Mutating a nanobody against a Chloroflexota host attachment protein, round by round

The target is a host attachment protein from Chloroflexota, and the sequence used may be only one of its domains. The binder is a nanobody of 120 residues, and both chains are numbered sequentially from their first residue. All the structures here, and all the effects on binding, come from a structure prediction model and not from any laboratory test, so whether any of these designs really binds is unknown.

Target sequence: MTRNVGLWIDHKNAYLVWLGENRIQVIPSNLTPRVRTGATRIGGLYNQGLDSELGHNDRYQHQLREYYENVIQAIREAERIFVMGPGEAKHEFEKALQKHKDLRGRLLKLEPADKMTQRQLVARVRQFFTQELAA

Starting nanobody: QVQLQESGGGSVQAGGSLRLSCVASGSSLNFIFMDWYRQAPGKQRELVAGIANNGVAEYGDFVKGRFTISRDNAKNTVYLQMDSLKPEDTAVYYCAAEYIINVLSPEKYWGHGTQVTVSS

Structure prediction before any mutation:
Amino acid sequence: MTRNVGLWIDHKNAYLVWLGENRIQVIPSNLTPRVRTGATRIGGLYNQGLDSELGHNDRYQHQLREYYENVIQAIREAERIFVMGPGEAKHEFEKALQKHKDLRGRLLKLEPADKMTQRQLVARVRQFFTQELAA
Amino acid sequence: QVQLQESGGGSVQAGGSLRLSCVASGSSLNFIFMDWYRQAPGKQRELVAGIANNGVAEYGDFVKGRFTISRDNAKNTVYLQMDSLKPEDTAVYYCAAEYIINVLSPEKYWGHGTQVTVSS
């Protein structure tokens, strides 16, 4: 009984396609909008030093960690995991997933993917796992 | 075995409305998508509307807000409310249902179709 899940994830939503359950699950991030200091913001290494800016980044990072942990909790029964997404969330999710030793090795692929319809998402997930079974 | 039974087709004058229903029966009825397709003589079958089991719907471009798909998972039924009907909507309308039992055998089922005729 191998449970396969495909995941499309960005900073707003995670869409989980559970093969065999014929189910699409949506996990919203519920992030508060991040305060930006304009175009002059330099990478995180050198923009520290303002208490209000540090407070907003801490809240945002905490919310992101909670979001990824919620997704990980939702997929922890999966034996095979396929992850897609358009931006940084898929990489951040992968890092969070690697901290869970019981889930190591279950992530089969991390793939760039722009926003797609739910039908397109299901089709891509089905295609991926069909190819994996044939291999 | 899955069977899909459409109802609600018929003849209506342009500007009228029809409500199509499709009831699924059999075993293993947890479909990920239930859809309506249509096919006019000499044309390719085209998606009219589809709805996932989480309630998210999609529509063919020609619908332009005139049709609404809905789904009752407890009754294994999908509906198509068709308003502002035009003669070009005349076609056989097919219910389809799709699920993935396993990665081994994705399956799609079709109904027998119901005729919709829109006269001017």

The site on the target combines strand residues (N4, N22, R23, I24, V26) with one face of a helix (Q118, R119, V122, R126, F129, T130, L133), plus L19, E21 and T117 nearby. It therefore offers a polar strand edged with nonpolar side chains, and a helix carrying two positive charges, R119 and R126. In the starting model, CDR1 of the nanobody placed I32 and F33 against the nonpolar parts and D35 against R119. CDR2 lay over N22 and Q118, and CDR3 ran along the helix. Each round below mutated the best design so far, called the parent.

The first round tried E98Y. E98, in CDR3, formed salt bridges with both target arginines, R119 and R126. Tyrosine is large and aromatic but carries no negative charge. Predicted affinity was lower, and the parent stayed as it was. The model settled on no reliable placement for Y98, so its contacts can't be read; losing the charge that faced two arginines is the likely reason.

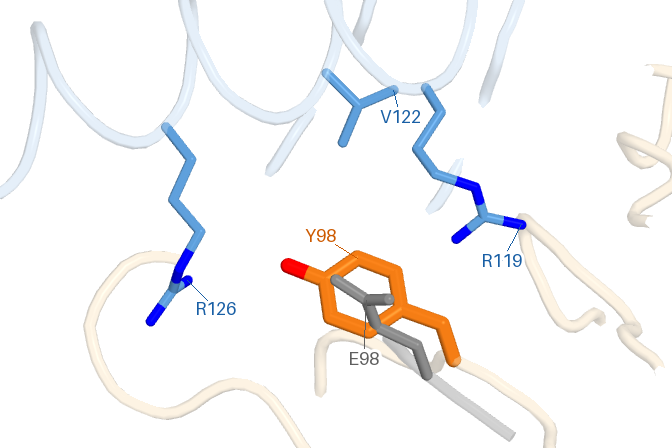
E98Y beside target residues R119, V122 and R126, with the old side chain in gray, the new one in orange and the target in blue. Here and below, any dashes link polar atoms that lie close in one sampled model; only those that persist from model to model count as bonds in the text.

Next came Y99H, one position along in CDR3, where Y99 packed against the target's N22. The mutation was predicted to improve binding, and H99 was carried forward. The histidine hydrogen-bonded to N22 where the tyrosine had only packed, while I32 lost its packing on V122. A polar partner for a polar asparagine probably suited this spot better.

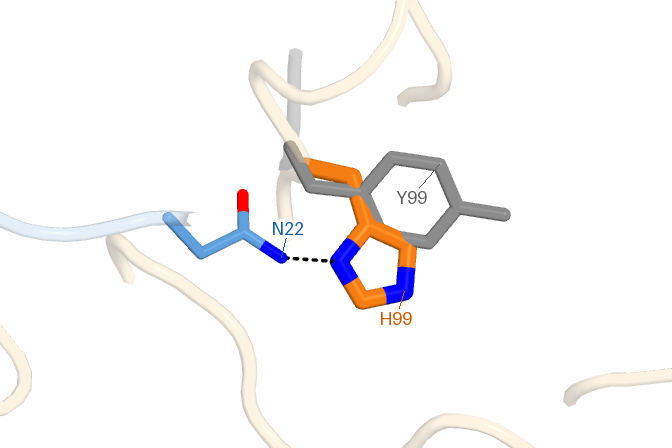
Y99H beside target residue N22.

The following round combined N54G in CDR2 with L104G in CDR3. N54 hydrogen-bonded to the target's Q118, whereas L104 only brushed L133. Together the mutations were predicted to be advantageous, and both joined the parent. G54 and G104 touched little themselves, but nearby N53 now packed on R23 and paired backbone to backbone with I24, and the backbone of V56 hydrogen-bonded to Q118. E58 lost its salt bridge with R119, and H99 its bond to N22. Smaller residues may have let CDR2 sit closer to the strand, though the round can't say which mutation mattered.

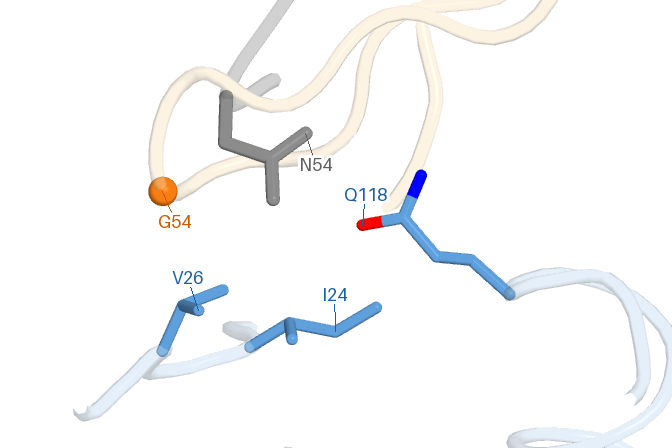
N54G beside target residues I24, V26 and Q118.

G54P+E58Q then changed two CDR2 positions. G54 made only slight contact with I24, while E58 packed on T117 and Q118 and hydrogen-bonded to both the side chain and the backbone of Q118. The pair was predicted to be badly damaging, and the parent was kept. Q58 made only loose contact with T117 and R119, and V56 lost its backbone bond to Q118. Glutamine is similar in size to glutamate but uncharged, which may have hurt beside R119; proline's stiffness could equally be to blame.

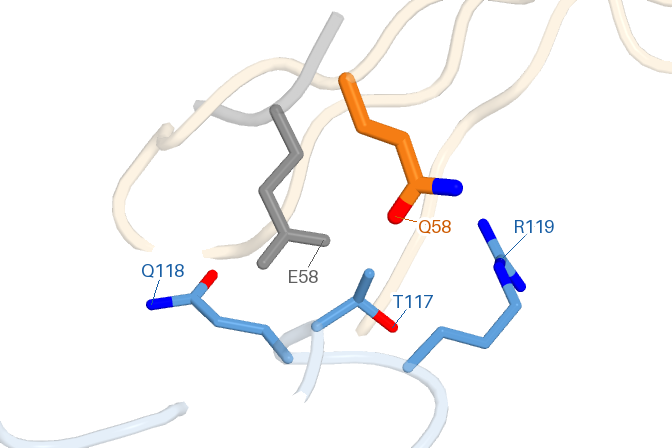
E58Q beside target residues T117, Q118 and R119.

Attention returned to CDR3 with G104S+P106D. G104 lay lightly against R126, and P106 packed on the same arginine. Predicted affinity was higher, and both mutations were carried forward. D106 kept the packing and added a salt bridge with R126, the S104 side chain came near R126 and T130, and the backbone of V103 hydrogen-bonded to R126. An acid facing an arginine is a natural match, but the two mutations were not tested apart.

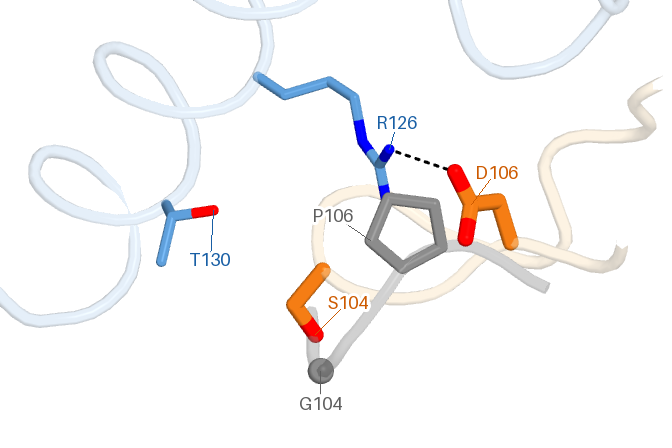
P106D and G104S beside target residues R126 and T130.

G54A+S105M paired a small change in CDR2 with a larger one in CDR3. G54 lay lightly against I24 and V26, and the backbone of S105 hydrogen-bonded to R126. This round was predicted to impair binding, and the parent stood. A54 did pack on I24, but M105 lost the bond to R126, and E58 lost its packing on T117 and its bond to the Q118 backbone. The extra nonpolar contact seemingly didn't repay those polar losses.

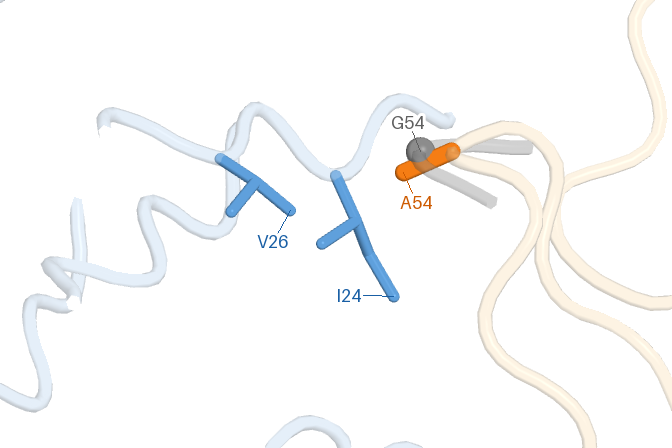
G54A beside target residues I24 and V26.

E98D came next, a shorter side chain with the same charge. In the current parent E98 was only loosely in contact with R119. The mutation was predicted to be tolerated, with binding about the same, so E98 was retained. D98 formed a salt bridge with R119, yet that brought no predicted gain. Keeping the negative charge is the likely reason nothing was lost.

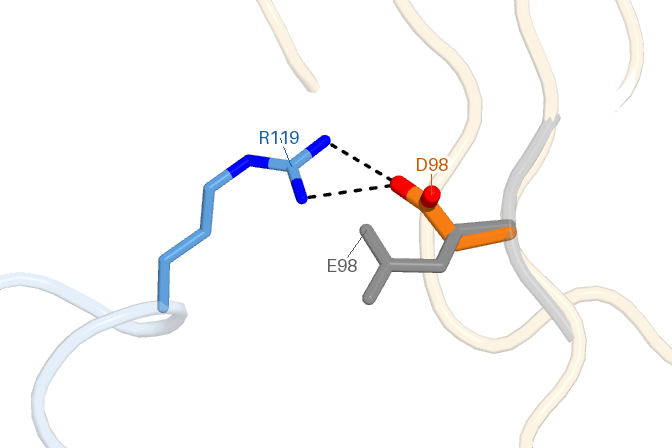
E98D beside target residue R119.

A52I+S105Q followed. A52, in CDR2, packed on Q118, and S105 again supplied its backbone bond to R126. Predicted affinity was lower, and neither mutation was kept. I52 reached I24, Q118 and R119, and N53 and V56 gained bonds to the target, but Q105 lost the bond to R126, and I32 and F33 both came off I24. The bulkier isoleucine may have crowded out its CDR1 neighbors, although the change at 105 clouds that reading.

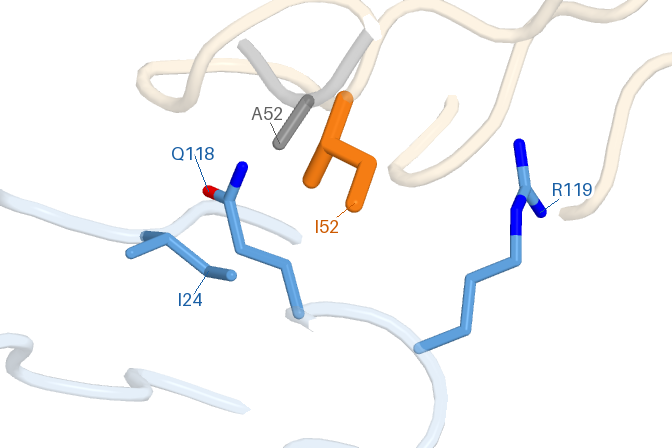
A52I beside target residues I24, Q118 and R119.

I101D placed an acid in the middle of CDR3, where I101 had no steady contact with the target. It was predicted to impair binding, and I101 stayed. The backbone of D101, not its new charge, hydrogen-bonded to R126. I100 gained contacts with N22, V122 and R126, while V103 lost its bond to R126, H99 its packing on N22, and A52 its packing on Q118. The loop had evidently shifted, and the contacts alone don't explain the net loss.

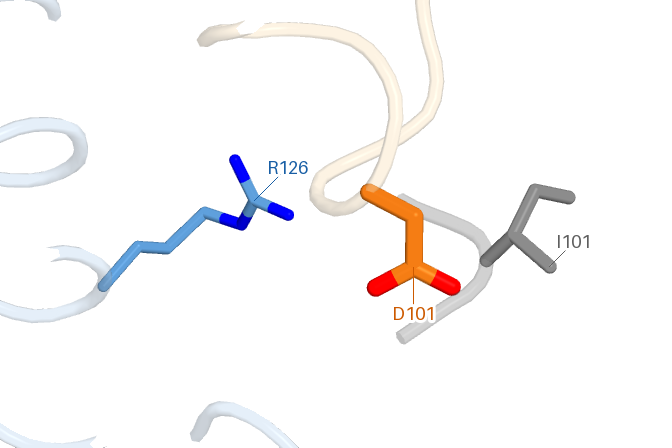
I101D beside target residue R126.

G54D tested a charge at the CDR2 glycine, which still lay lightly against I24 and V26. It was predicted to be severely damaging, and G54 was kept. No dependable position emerged for D54. A negative charge next to two nonpolar side chains probably had nothing to offset it.

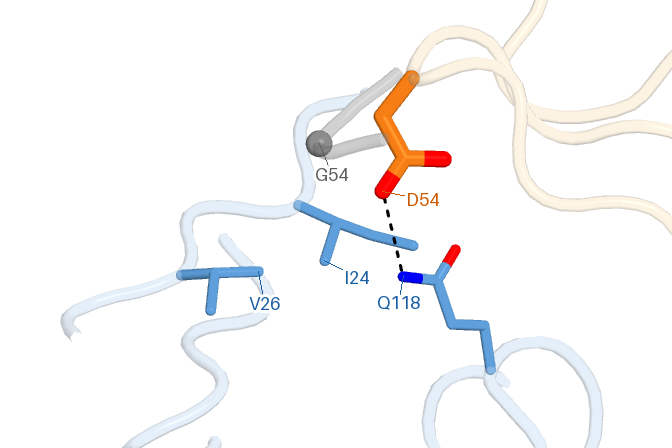
G54D beside target residues I24, V26 and Q118.

F33H+D35H altered two CDR1 residues at once. F33 packed on I24, Q118, R119 and V122, and D35 formed a salt bridge with R119. Predicted affinity was far lower, and the parent was unchanged. Neither histidine was placed with confidence. The pair gave up both a large nonpolar surface and a negative charge facing an arginine, so either loss could lie behind the drop.

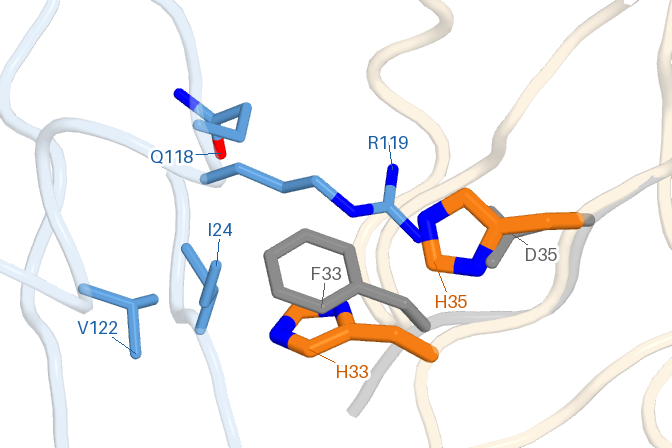
F33H and D35H, with the variant laid onto the earlier design's pose, near target residues I24, Q118, R119 and V122.

I32L was a subtler CDR1 swap. I32 packed on N22, I24 and V122, and leucine is equally nonpolar and the same size, differing only in where it branches. Even so, it was predicted to be highly damaging, and I32 remained. The pose of L32 was too uncertain to interpret. Shape rather than polarity is the likeliest cause, but the contacts don't show it.

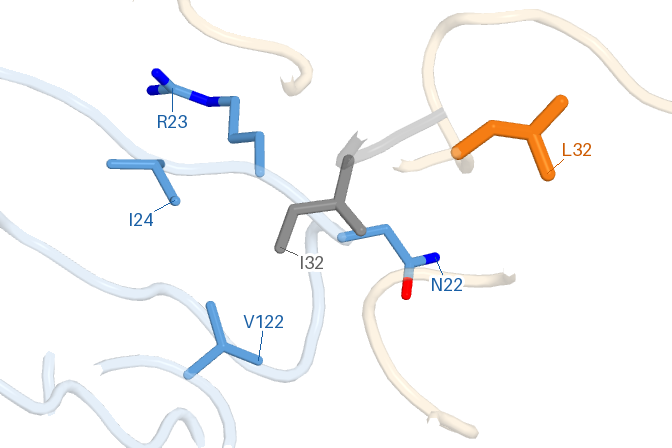
I32L beside target residues N22, R23, I24 and V122.

L29F, also in CDR1, changed a residue with no steady contact with the target. It was predicted to improve binding, and F29 entered the parent. F29 didn't touch the target steadily either. Instead, the backbone of I32 hydrogen-bonded to N22, I32 packed on R23, and A52 moved its packing from Q118 to I24. The larger aromatic ring may act indirectly, by shifting the loop around it.

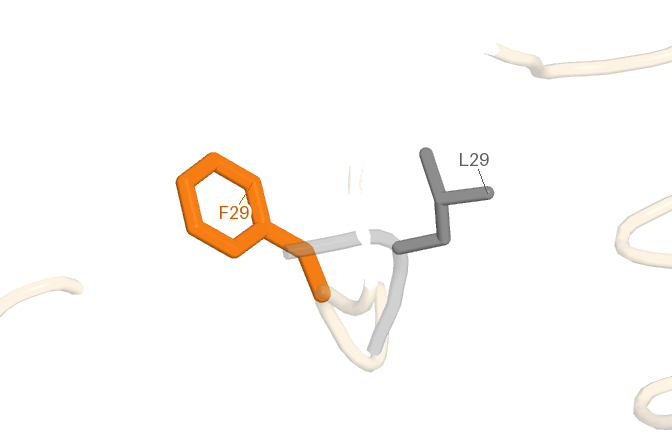
L29F, with the old binder laid onto the new pose and no target residue close enough to be drawn.

G54N+I101P restored the original asparagine in CDR2 and put a proline in CDR3. G54 still touched I24 and V26 lightly, and I101 had no steady contact. Binding was predicted to be weaker, and the parent held. N54 packed on I24 and V26 and hydrogen-bonded to Q118, yet I32 lost its backbone bond to N22 and its packing on R23. The direct gains at 54 apparently didn't offset the changes elsewhere, and proline may have contributed.

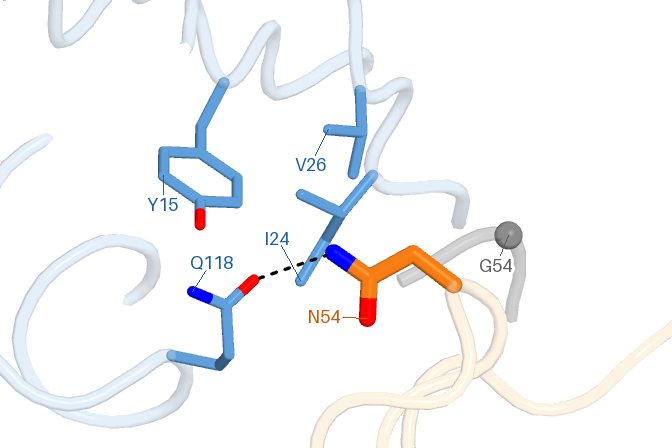
G54N beside target residues Y15, I24, V26 and Q118.

E98P went back to the acidic CDR3 position, where E98 now formed a salt bridge with R119. It was predicted to be strongly damaging, and E98 was kept. P98 had no trustworthy placement. Proline can't supply the charge that R119 had been paired with, and its rigidity may have added to the harm.

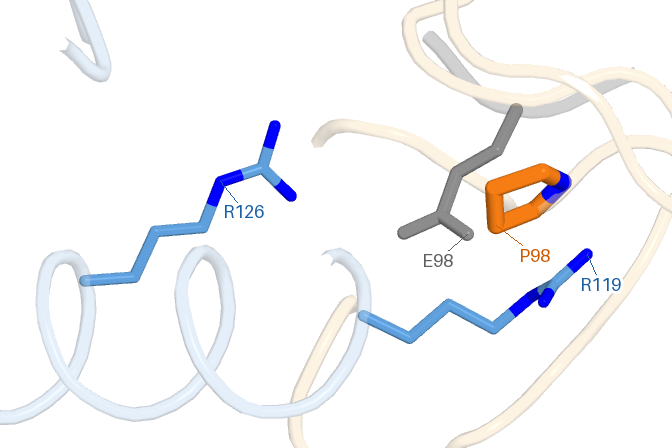
E98P beside target residues R119 and R126.

S104L brought back the original leucine, this time alone. S104 lay lightly against R126 and T130. Predicted affinity was lower, and serine stayed. L104 packed on A123, R126 and Q127, and I100 and V103 gained packing on V122. However, V103 lost its backbone bond to R126 and its packing on F129. The bulky side chain probably won its own contacts at its neighbors' expense.

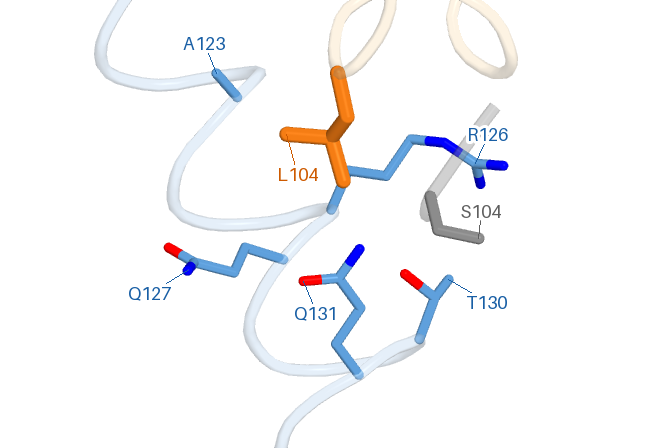
S104L, with the old binder laid onto the new pose, near target residues A123, R126, Q127, T130 and Q131.

E98G removed the side chain at 98 altogether, and with it the salt bridge to R119. It was predicted to be severely damaging, and the parent stood. G98 made no steady contact. I32 lost its backbone bond to N22, N53 its packing on R23, and V103 its backbone bond to R126. Without a charge at 98, R119 was left less well matched, which likely explains much of the fall.

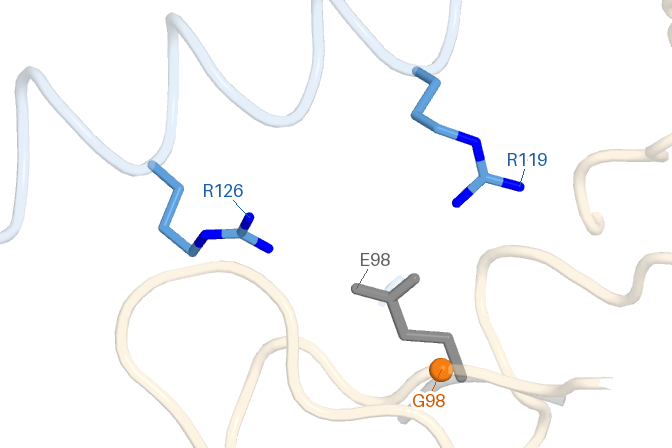
E98G beside target residues R119 and R126.

The best design overall was therefore the start plus L29F+N54G+Y99H+L104S+P106D, with a predicted affinity far higher than the starting design's.

Best design: QVQLQESGGGSVQAGGSLRLSCVASGSSFNFIFMDWYRQAPGKQRELVAGIANGGVAEYGDFVKGRFTISRDNAKNTVYLQMDSLKPEDTAVYYCAAEHIINVSSDEKYWGHGTQVTVSS

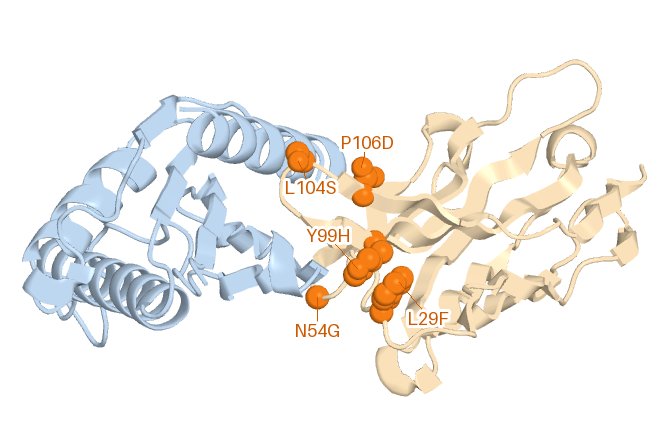
The whole final complex, with the target in pale blue, the binder in pale orange and the side chains that differ from the start as orange spheres.

What does this target want from a binder? The predictions favor negative charges facing its two helix arginines. At 98, aspartate did as well as glutamate, while tyrosine, proline and glycine all did worse. D106 suits R126, though it arrived together with S104. D35 and E58 look worth keeping, but each was lost only alongside another mutation. In CDR1, the predictions favor isoleucine at 32, where even leucine failed, and probably an aromatic at 33. Phenylalanine at 29 helps without touching the target. H99 suits the polar N22.

Position 54 favors glycine: aspartate alone was badly damaging, and alanine, asparagine and proline all lost in combinations. Position 104 favors small serine over leucine. Avoid bulk there, be wary of it at 52 and 105, and leave I101 alone. Above all, a new contact is not a gain if neighboring residues lose theirs. One loose end is the binder's K108, which sits near R119 with the same charge and was never varied.